Engineer: The target is a ThiS family protein from Hydrocarboniphaga: MESMNTITIRFWGITARLAGAEQRVLQLSAGARVADAVEHLRLDATLSGELPRCAYAVGDDMVGLDHPLADGDELSVLPPVSGG

The starting design is an antibody Fv: VH: DVQLQESGPSLVKPSQTLSLTCSVTGDSITSDDWSWIRKFPGNRLEYMGYVNYLGMTYYNPSLKSRISITRDTSKNQYYLDLNSVTTEDTATYYCANLNRGYWGQGTLVTVSA VL: DIVLTQSPATLSVTPGNSVSLSCRASQSISDFLHWYQQKSHESPRLLIKYADELESGIPSRFRGRGRGTRFRLSINSVETEDFGMYFCQQSYDLPYTFGGGTKLEIK

Here is the predicted structure of the unmutated complex.
């Protein structure tokens, strides 16, 4: 039996423009971490070049790649500040 | 150019809260990320956390129950509170903009009875 | 936490000679490795960003290279102003971490 979590990805700054949307919904296996969501996003060629320098947040908390994701989490993708 | 200046007490007693202010000039704190870093005796550097341009925060898990980073955009300042300090918190504390490589001059805080 | 190991701990050099400093990461950090110089009683000064990007105002005798787990900072023809401490710092994952430093001193 596969257990899946629904994660809302929120794009900020240039990443929203590259994604063509302010958000996306991803389905990830239970136990997934931020790194797993980032790997899914890397499949989008327009985003993949920017993602290596992005930071990530769950809610209002900045998080690392090993941070676990729970069902219903909102994961923000924050580009480098030099771009604003 | 951007300048950062730490201010606060140089001596704090154990169990008290260490509170520091970073005053930023030359740019708005809403345009970048702002960090606190400390250097222990013996030259070991520890990243404590930051507040980003949106006001989101990160705290090093080693400090997470004791640390708070806040900002006041009207004063262009951001703050460090570290509660329940011990002598092991004695260090030079730096505020920093790591994205641009700007650091304050650092302030030595000694925790002693 | 990602551990950065710097070697050697101390490097003695005669001005005019070239040196190379090492920083090794406990896991791959791509090119998210930065180099700082800190002289006595001064704040850290950013030299190299993202392994090999020389910061504005830093002399071209400084050069960074590396990717993954192994990084080096080279100084061609060391000048007397170059003596001091050198730290690597990673920004691949939180918490960011620093190496233990290399002291560059006059021989």
């Amino acid at each position: 039996m596969e257990s899946m979590n629904t994660i809302t990805i929120r794009f900020w700054g240039i990443t929203a423009r590259l994604a063509g949307a302010e958000q996306r919904v991803l389905q990830l296996s239970a136990g997934a971490r931020v790194a797993d969501a980032v790997e899914h996003l890397r499949l989008d060629a327009t985003l993949s070049g920017e993602l290596p320098r992005c930071a990530y947040a769950v809610g209002d908390d900045m998080v690392g790649l090993d941070h676990p994701l729970a069902d219903g989490d909102e994961l923000s993708v924050l580009p480098p500040v030099s771009g604003g | 150019d951007v300048q950062l200046q730490e201010s606060g007490p140089s001596l704090v007693k154990p169990s008290q809260t260490l509170s520091l202010t970073c005053s930023v000039t030359g740019d708005s704190i809403t345009s970048d990320d702002w960090s606190w870093i400390r250097k222990f005796p013996g030259n070991r550097l520890e990243y404590m956390g930051y507040v980003n341009y949106l006001g989101m925060t990160y705290y090093n898990p080693s400090l997470k129950s004791r640390i708070s980073i806040t900002r006041d955009t009207s004063k262009n300042q951001y703050y460090l509170d570290l509660n329940s300090v011990t002598t092991e918190d004695t260090a030079t504390y730096y505020c920093a903009n790591l994205n641009r490589g700007y650091w304050g001059q650092g302030t030595l805080v000694t925790v002693s009875a | 936490d990602i551990v950065l190991t710097q070697s050697p701990a101390t490097l003695s050099v005669t001005p005019g000679n070239s040196v190379s400093l090492s920083c090794r990461a406990s896991q791959s950090i791509s090119d998210f490795l930065h180099w700082y110089q800190q002289k006595s009683h001064e704040s850290p000064r950013l030299l190299i960003k993202y392994a090999d990007e020389l910061e504005s105002g830093i002399p071209s005798r400084f050069r960074g290279r590396g990717r993954g787990t192994r990084f080096r900072l080279s100084i061609n023809s060391v000048e007397t102003e170059d003596f001091g401490m050198y730290f690597c710092q990673q920004s691949y994952d939180l918490p960011y971490t620093f190496g233990g430093g290399t002291k560059l001193e006059i021989k």

How does it sit?

Analyst: I use H: and L: for the heavy and light chains, numbered sequentially along each; residues without a prefix are the target's. CDR-H2 surrounds Met62 and reaches Trp12, while H:Asp32 and H:Tyr53 rest against Val81. CDR-L3 follows the loop from Val63 to Leu65, and CDR-L1 and CDR-L2 meet the helical Pro52 and Arg53. All structures and binding effects here are computed and would need experiments to confirm them.

Engineer: What consequence does H:Y58Q have for binding?

Analyst: Binding is predicted to weaken. H:Tyr58 in CDR-H2 packs against Met62, and with glutamine there is no reliable pose. Methionine sulfur pairs well with aromatic rings, so losing the ring may be the cost.

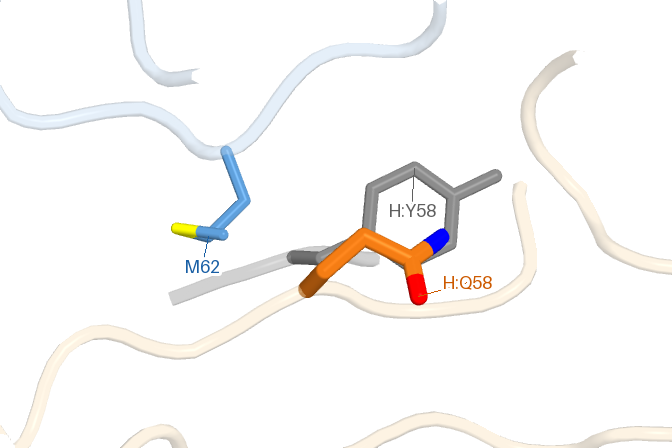
H:Y58Q beside the target's Met62, with the old side chain gray, the new one orange and target residues blue. Throughout, dashed lines are the polar contacts of just the one model drawn; the text follows the consensus of the predictions, so the two can differ.

Engineer: Is binding lower or higher after L:D93Y?

Analyst: Lower, by prediction. L:Asp93 in CDR-L3 lies against Gly64 and Leu65 and hydrogen-bonds to the Leu65 backbone. Tyrosine removes a like charge near Asp66 but may sacrifice that bond; its own placement is uncertain.

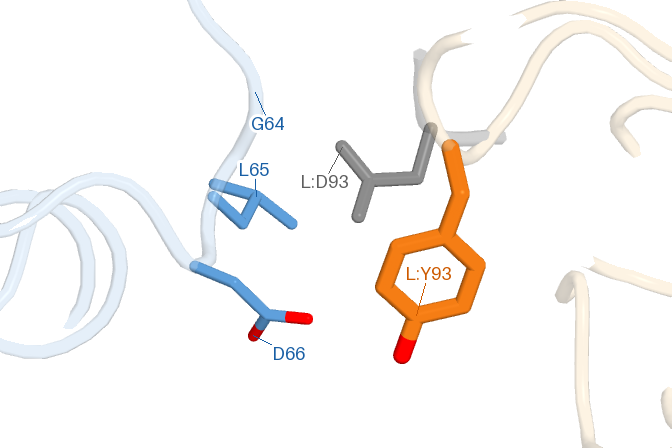
L:D93Y with the target's Gly64, Leu65 and Asp66.

Engineer: Briefly, what is the expected effect of H:N52V, H:Y58Q and L:D93Y together?

Analyst: They are expected to diminish binding. H:Asn52 in CDR-H2 only grazes Met62 and Leu78, and the mutant has no dependable pose. The other two mutations each lose alone, so valine's own effect is unknown.

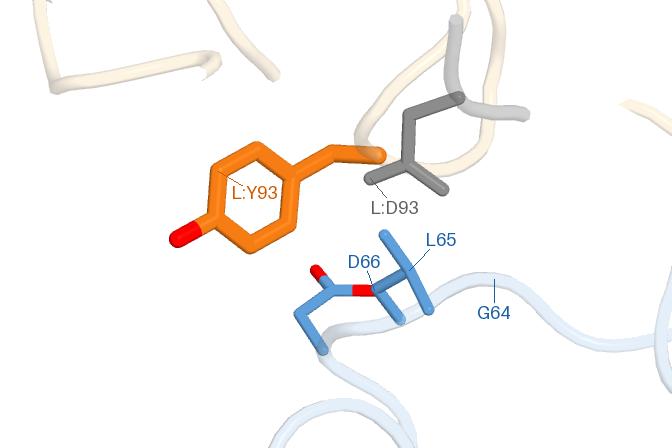
L:D93Y from the combined mutant, near the target's Gly64, Leu65 and Asp66.

Engineer: What is the expected outcome of H:M56F?

Analyst: Probably diminished binding. H:Met56 in CDR-H2 packs on Asp60 and Met62. A rigid ring may fit less easily in this setting, but without a trustworthy pose the cause stays open.

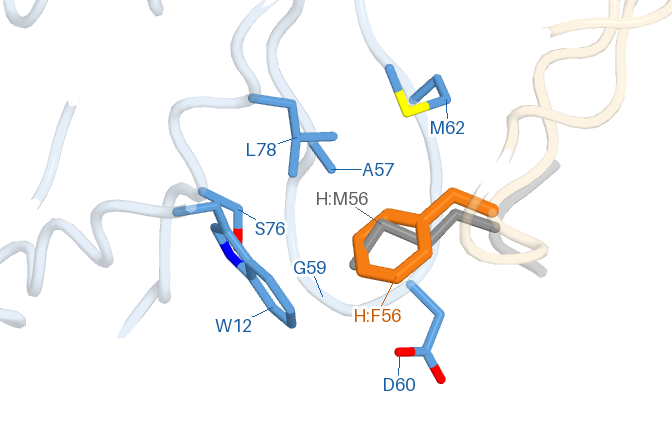
H:M56F among the target's Trp12, Ala57, Asp60, Met62 and Leu78.

Engineer: What does L:D93K do to binding?

Analyst: It weakens in the prediction, and the pose is uncertain. Lysine could complement Asp66, but it cannot accept a backbone hydrogen bond as aspartate can, which may matter more.

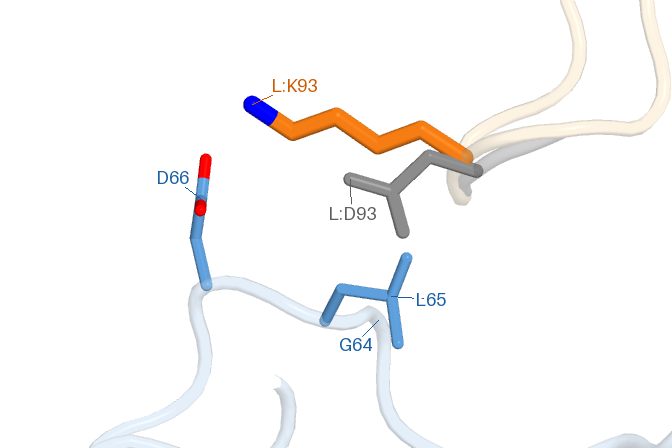
L:D93K laid onto the earlier design's pose, by the target's Gly64, Leu65 and Asp66.

Engineer: Is binding lower or higher with L:D93I?

Analyst: Predicted lower, again with no settled pose. Aromatic, positive and aliphatic replacements all lose, suggesting that aspartate's bond to Leu65 outweighs any repulsion from Asp66.

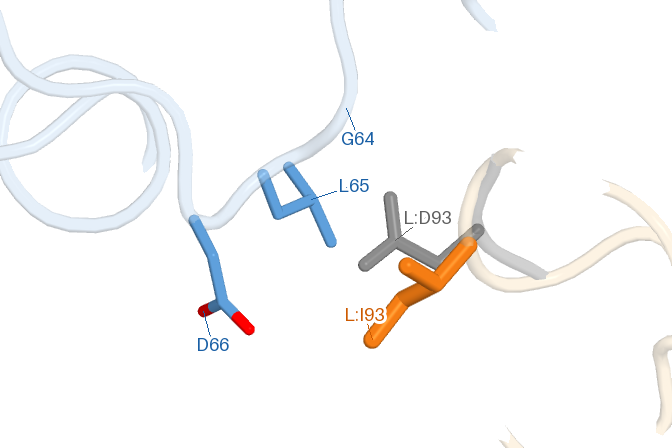
L:D93I laid onto the earlier design's pose, near the target's Gly64, Leu65 and Asp66.

Engineer: In short, what should I expect from H:L54F?

Analyst: Expect reduced binding. H:Leu54 in CDR-H2 sits against Trp12, on a strand. Phenylalanine is also hydrophobic but yields no convincing pose, perhaps because it is too bulky.

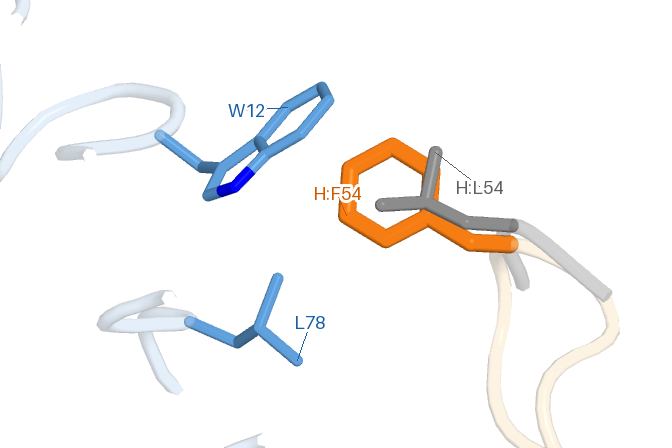
H:L54F with the target's Trp12 and Leu78.

Engineer: What is the likely outcome of H:Y50R?

Analyst: Probably unchanged binding. Arginine packs on Met62 as the CDR-H2 tyrosine does, and H:Asn52 joins it. However, H:Met56 leaves Met62, L:Leu94 leaves Val63, and the salt bridge from L:Glu53 to Arg53 disappears. These shifts may cancel, and the starting design remains the best so far.

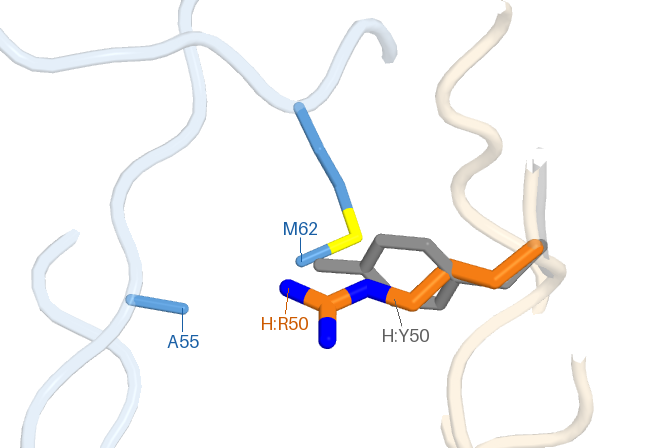
H:Y50R with the target's Ala55 and Met62.

Engineer: What consequence do L:F32Y, L:Y92W and L:L94Y have together?

Analyst: Predicted binding becomes weaker. Originally, L:Phe32 in CDR-L1 contacts Pro52 and Arg53, while in CDR-L3, L:Tyr92 meets Leu65 and L:Leu94 meets Val63 and Gly64. Each replacement is larger, so crowding is plausible, but the pose is unreliable and no single mutation can be blamed.

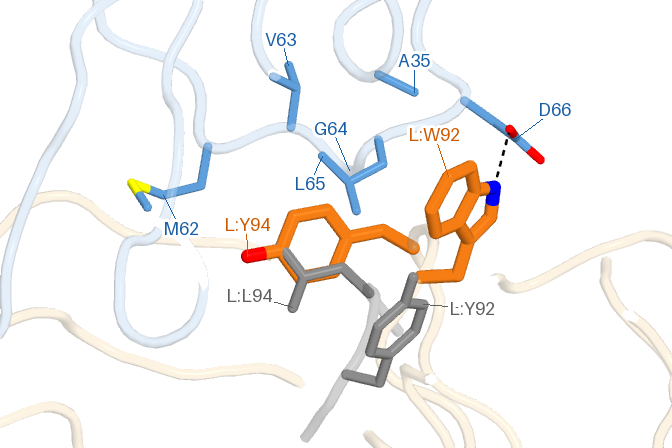
L:L94Y and L:Y92W along the target's stretch from Met62 to Asp66.

Engineer: Does H:N99R leave binding lower or higher?

Analyst: Lower, as modelled. H:Asn99 in CDR-H3 just brushes Val81, and the arginine mutant cannot be placed with confidence. So faint a contact does not explain the loss.

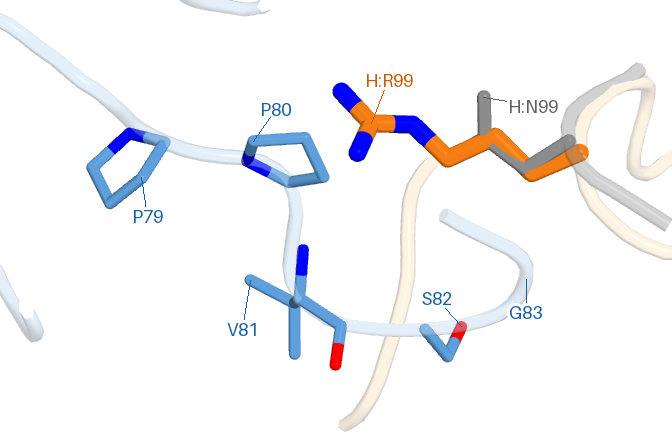
H:N99R beside the target's stretch from Pro79 to Gly83.

Engineer: Give me the short answer on H:L54N.

Analyst: It is expected to diminish binding, and no clear pose emerges. Asparagine offers Trp12 little hydrophobic surface. With phenylalanine also losing, both leucine's shape and its nonpolar character seem to count.

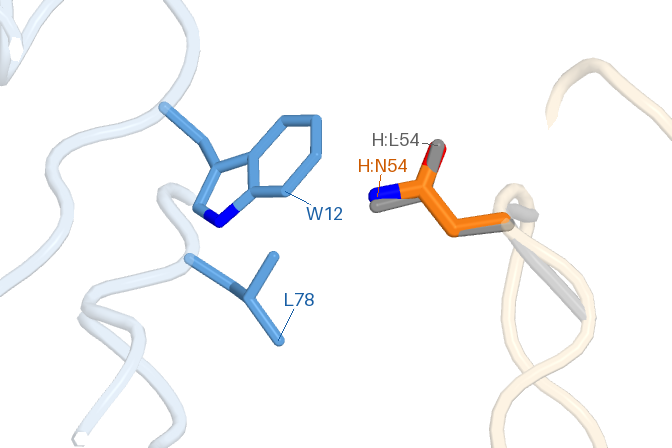
H:L54N with the target's Trp12 and Leu78.

Engineer: What outcome is expected for H:Y50Q?

Analyst: Probably improved binding, making this the best design so far. Glutamine keeps the contact with Met62, H:Asn52 now packs there too, and H:Met56 trades Met62 for Ala57. A smaller, neutral side chain may let the loop settle without the light-chain losses seen with arginine.

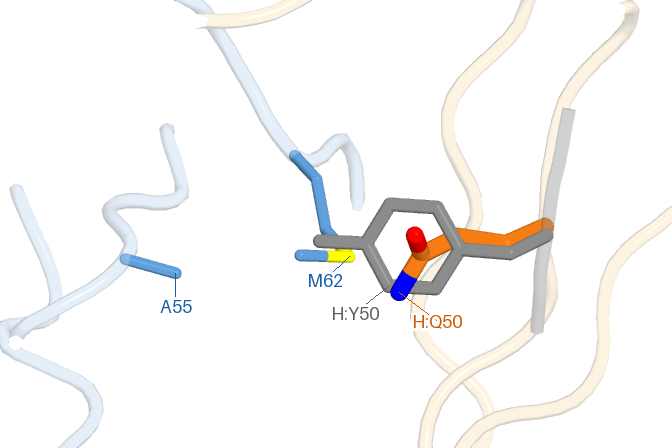
H:Y50Q with the target's Ala55 and Met62.

Engineer: On that design, what consequence do H:S31G, H:M56Y and H:Y58F have?

Analyst: Binding is predicted to strengthen, and all three carry forward. H:Gly31 in CDR-H1 skims Val81, as serine does, and H:Phe58 keeps a ring against Met62. H:Tyr56 adds Trp12 and Met62 to methionine's contacts with Ala57, Asp60 and Leu78. H:Tyr53 gains packing on Pro79 and Pro80 and a hydrogen bond to the Pro79 backbone, while H:Thr57 loses a backbone bond with Asp60. This mutant alone cannot apportion the credit.

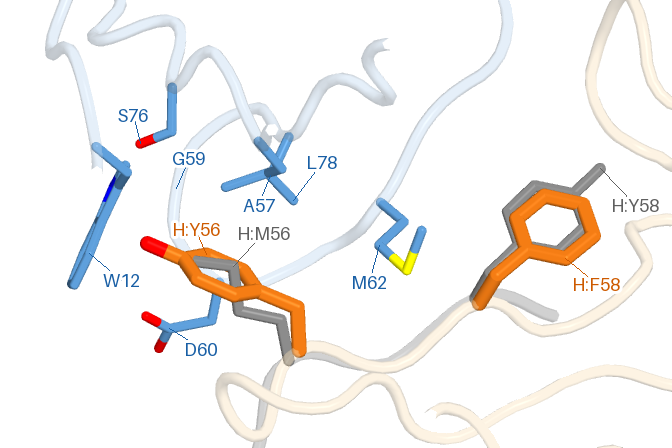
H:M56Y and H:Y58F with the target's Trp12, Ala57, Asp60, Met62 and Leu78.

Engineer: Is binding lower or higher after L:Y92H?

Analyst: Computed to be lower, so tyrosine stays. It packs against Leu65, which histidine hardly reaches. The smaller, more polar ring probably covers that hydrophobic side chain poorly.

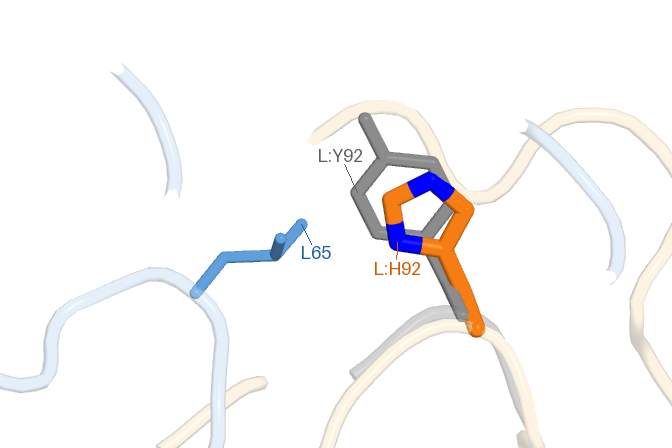
L:Y92H beside the target's Leu65.

Engineer: Briefly, what is the expected effect of reverting with H:Y56M?

Analyst: Essentially none is expected, and H:Tyr56 is retained. Methionine gives up Trp12 and Met62, and H:Tyr53 loses Pro79 and Pro80, but H:Thr57 regains its backbone bond with Asp60. The earlier gain therefore probably owes more to H:S31G, H:Y58F or both.

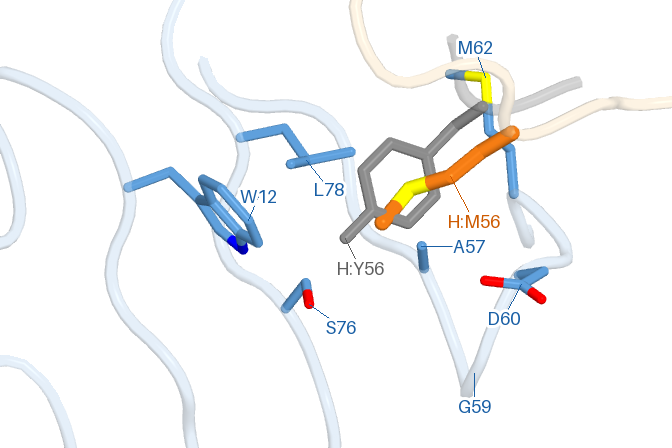
H:Y56M among the target's Trp12, Ala57, Asp60, Met62 and Leu78.

Engineer: What is the expected outcome of H:D33L, H:L54F and L:F32L together?

Analyst: Probably greatly diminished binding, with no credible pose. Beforehand, H:Asp33 in CDR-H1 is only marginally in contact with Val81, H:Leu54 packs on Trp12, and L:Phe32 on Pro52 and Arg53. H:L54F already loses alone in the starting design and may contribute, but the effects cannot be separated.

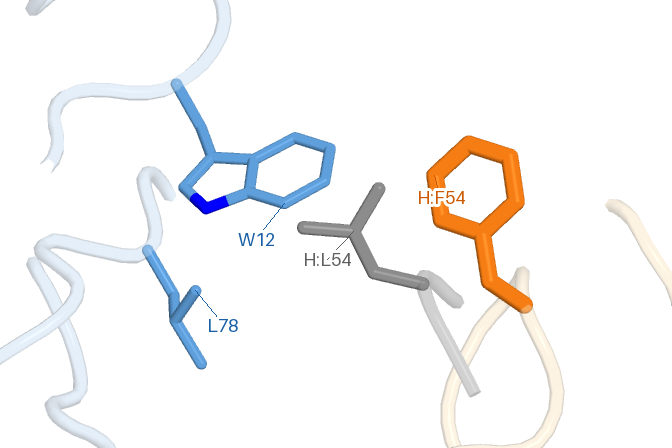
H:L54F laid onto the earlier design's pose, with the target's Trp12 and Leu78.

Engineer: What consequence does L:F32A have?

Analyst: Predicted binding becomes much stronger, giving a new best design so far. Alanine gives up the ring's packing on Pro52 and Arg53, retaining only a glancing touch on Pro52. In exchange, L:Ser30 packs on Pro52 and L:Asp31 forms a salt bridge with Arg53. H:Thr57 recovers its bond with Asp60, though H:Tyr53 loses Pro79 and Pro80. Removing the ring seems to let neighboring CDR-L1 residues reach the helix.

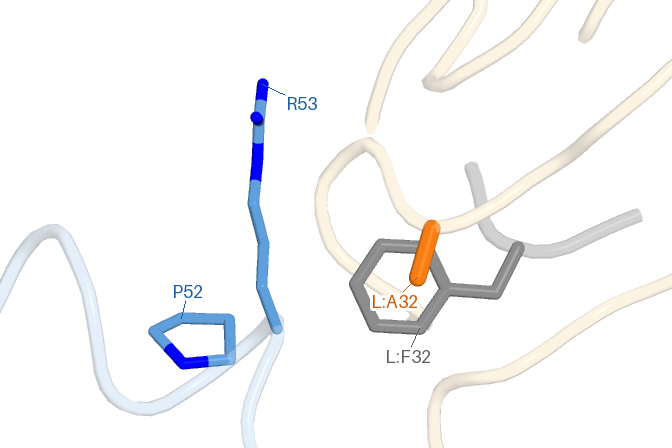
L:F32A with the target's Pro52 and Arg53.

Engineer: Which design is best overall?

Analyst: That one, carrying H:S31G, H:Y50Q, H:M56Y, H:Y58F and L:F32A. It has a confidently modelled interface and is predicted to bind far better than the start: VH: DVQLQESGPSLVKPSQTLSLTCSVTGDSITGDDWSWIRKFPGNRLEYMGQVNYLGYTFYNPSLKSRISITRDTSKNQYYLDLNSVTTEDTATYYCANLNRGYWGQGTLVTVSA VL: DIVLTQSPATLSVTPGNSVSLSCRASQSISDALHWYQQKSHESPRLLIKYADELESGIPSRFRGRGRGTRFRLSINSVETEDFGMYFCQQSYDLPYTFGGGTKLEIK

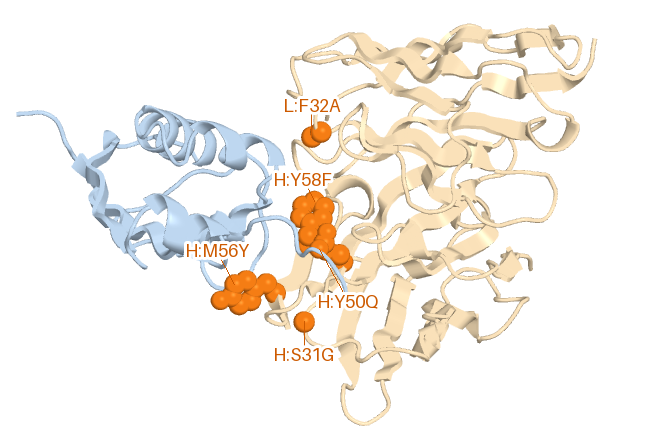
The whole final complex, with the target pale blue, the binder pale orange and side chains that differ from the start as orange spheres.

Engineer: What does this target want from a binder?

Analyst: The predictions favor surrounding Met62 with H:Gln50, H:Asn52 and an aromatic ring at H:58, while H:Thr57 bonds backbone to backbone with Asp60 and Met62. H:56 accepts methionine or tyrosine. Trp12 suits leucine at H:54, and Val81 meets H:Tyr53. Leu65 favors tyrosine at L:92 and a hydrogen bond from aspartate at L:93. At Pro52 and Arg53, the predictions prefer a small alanine at L:32, with acidic L:Asp31 and L:Glu53 pairing with the arginine.

They argue against replacing L:Asp93 merely to relieve charge repulsion, putting phenylalanine or asparagine at H:54, and using glutamine at H:58, histidine at L:92 or arginine at H:99. Phenylalanine at H:56 and enlarging several light-chain contact residues at once also fare poorly in the starting design.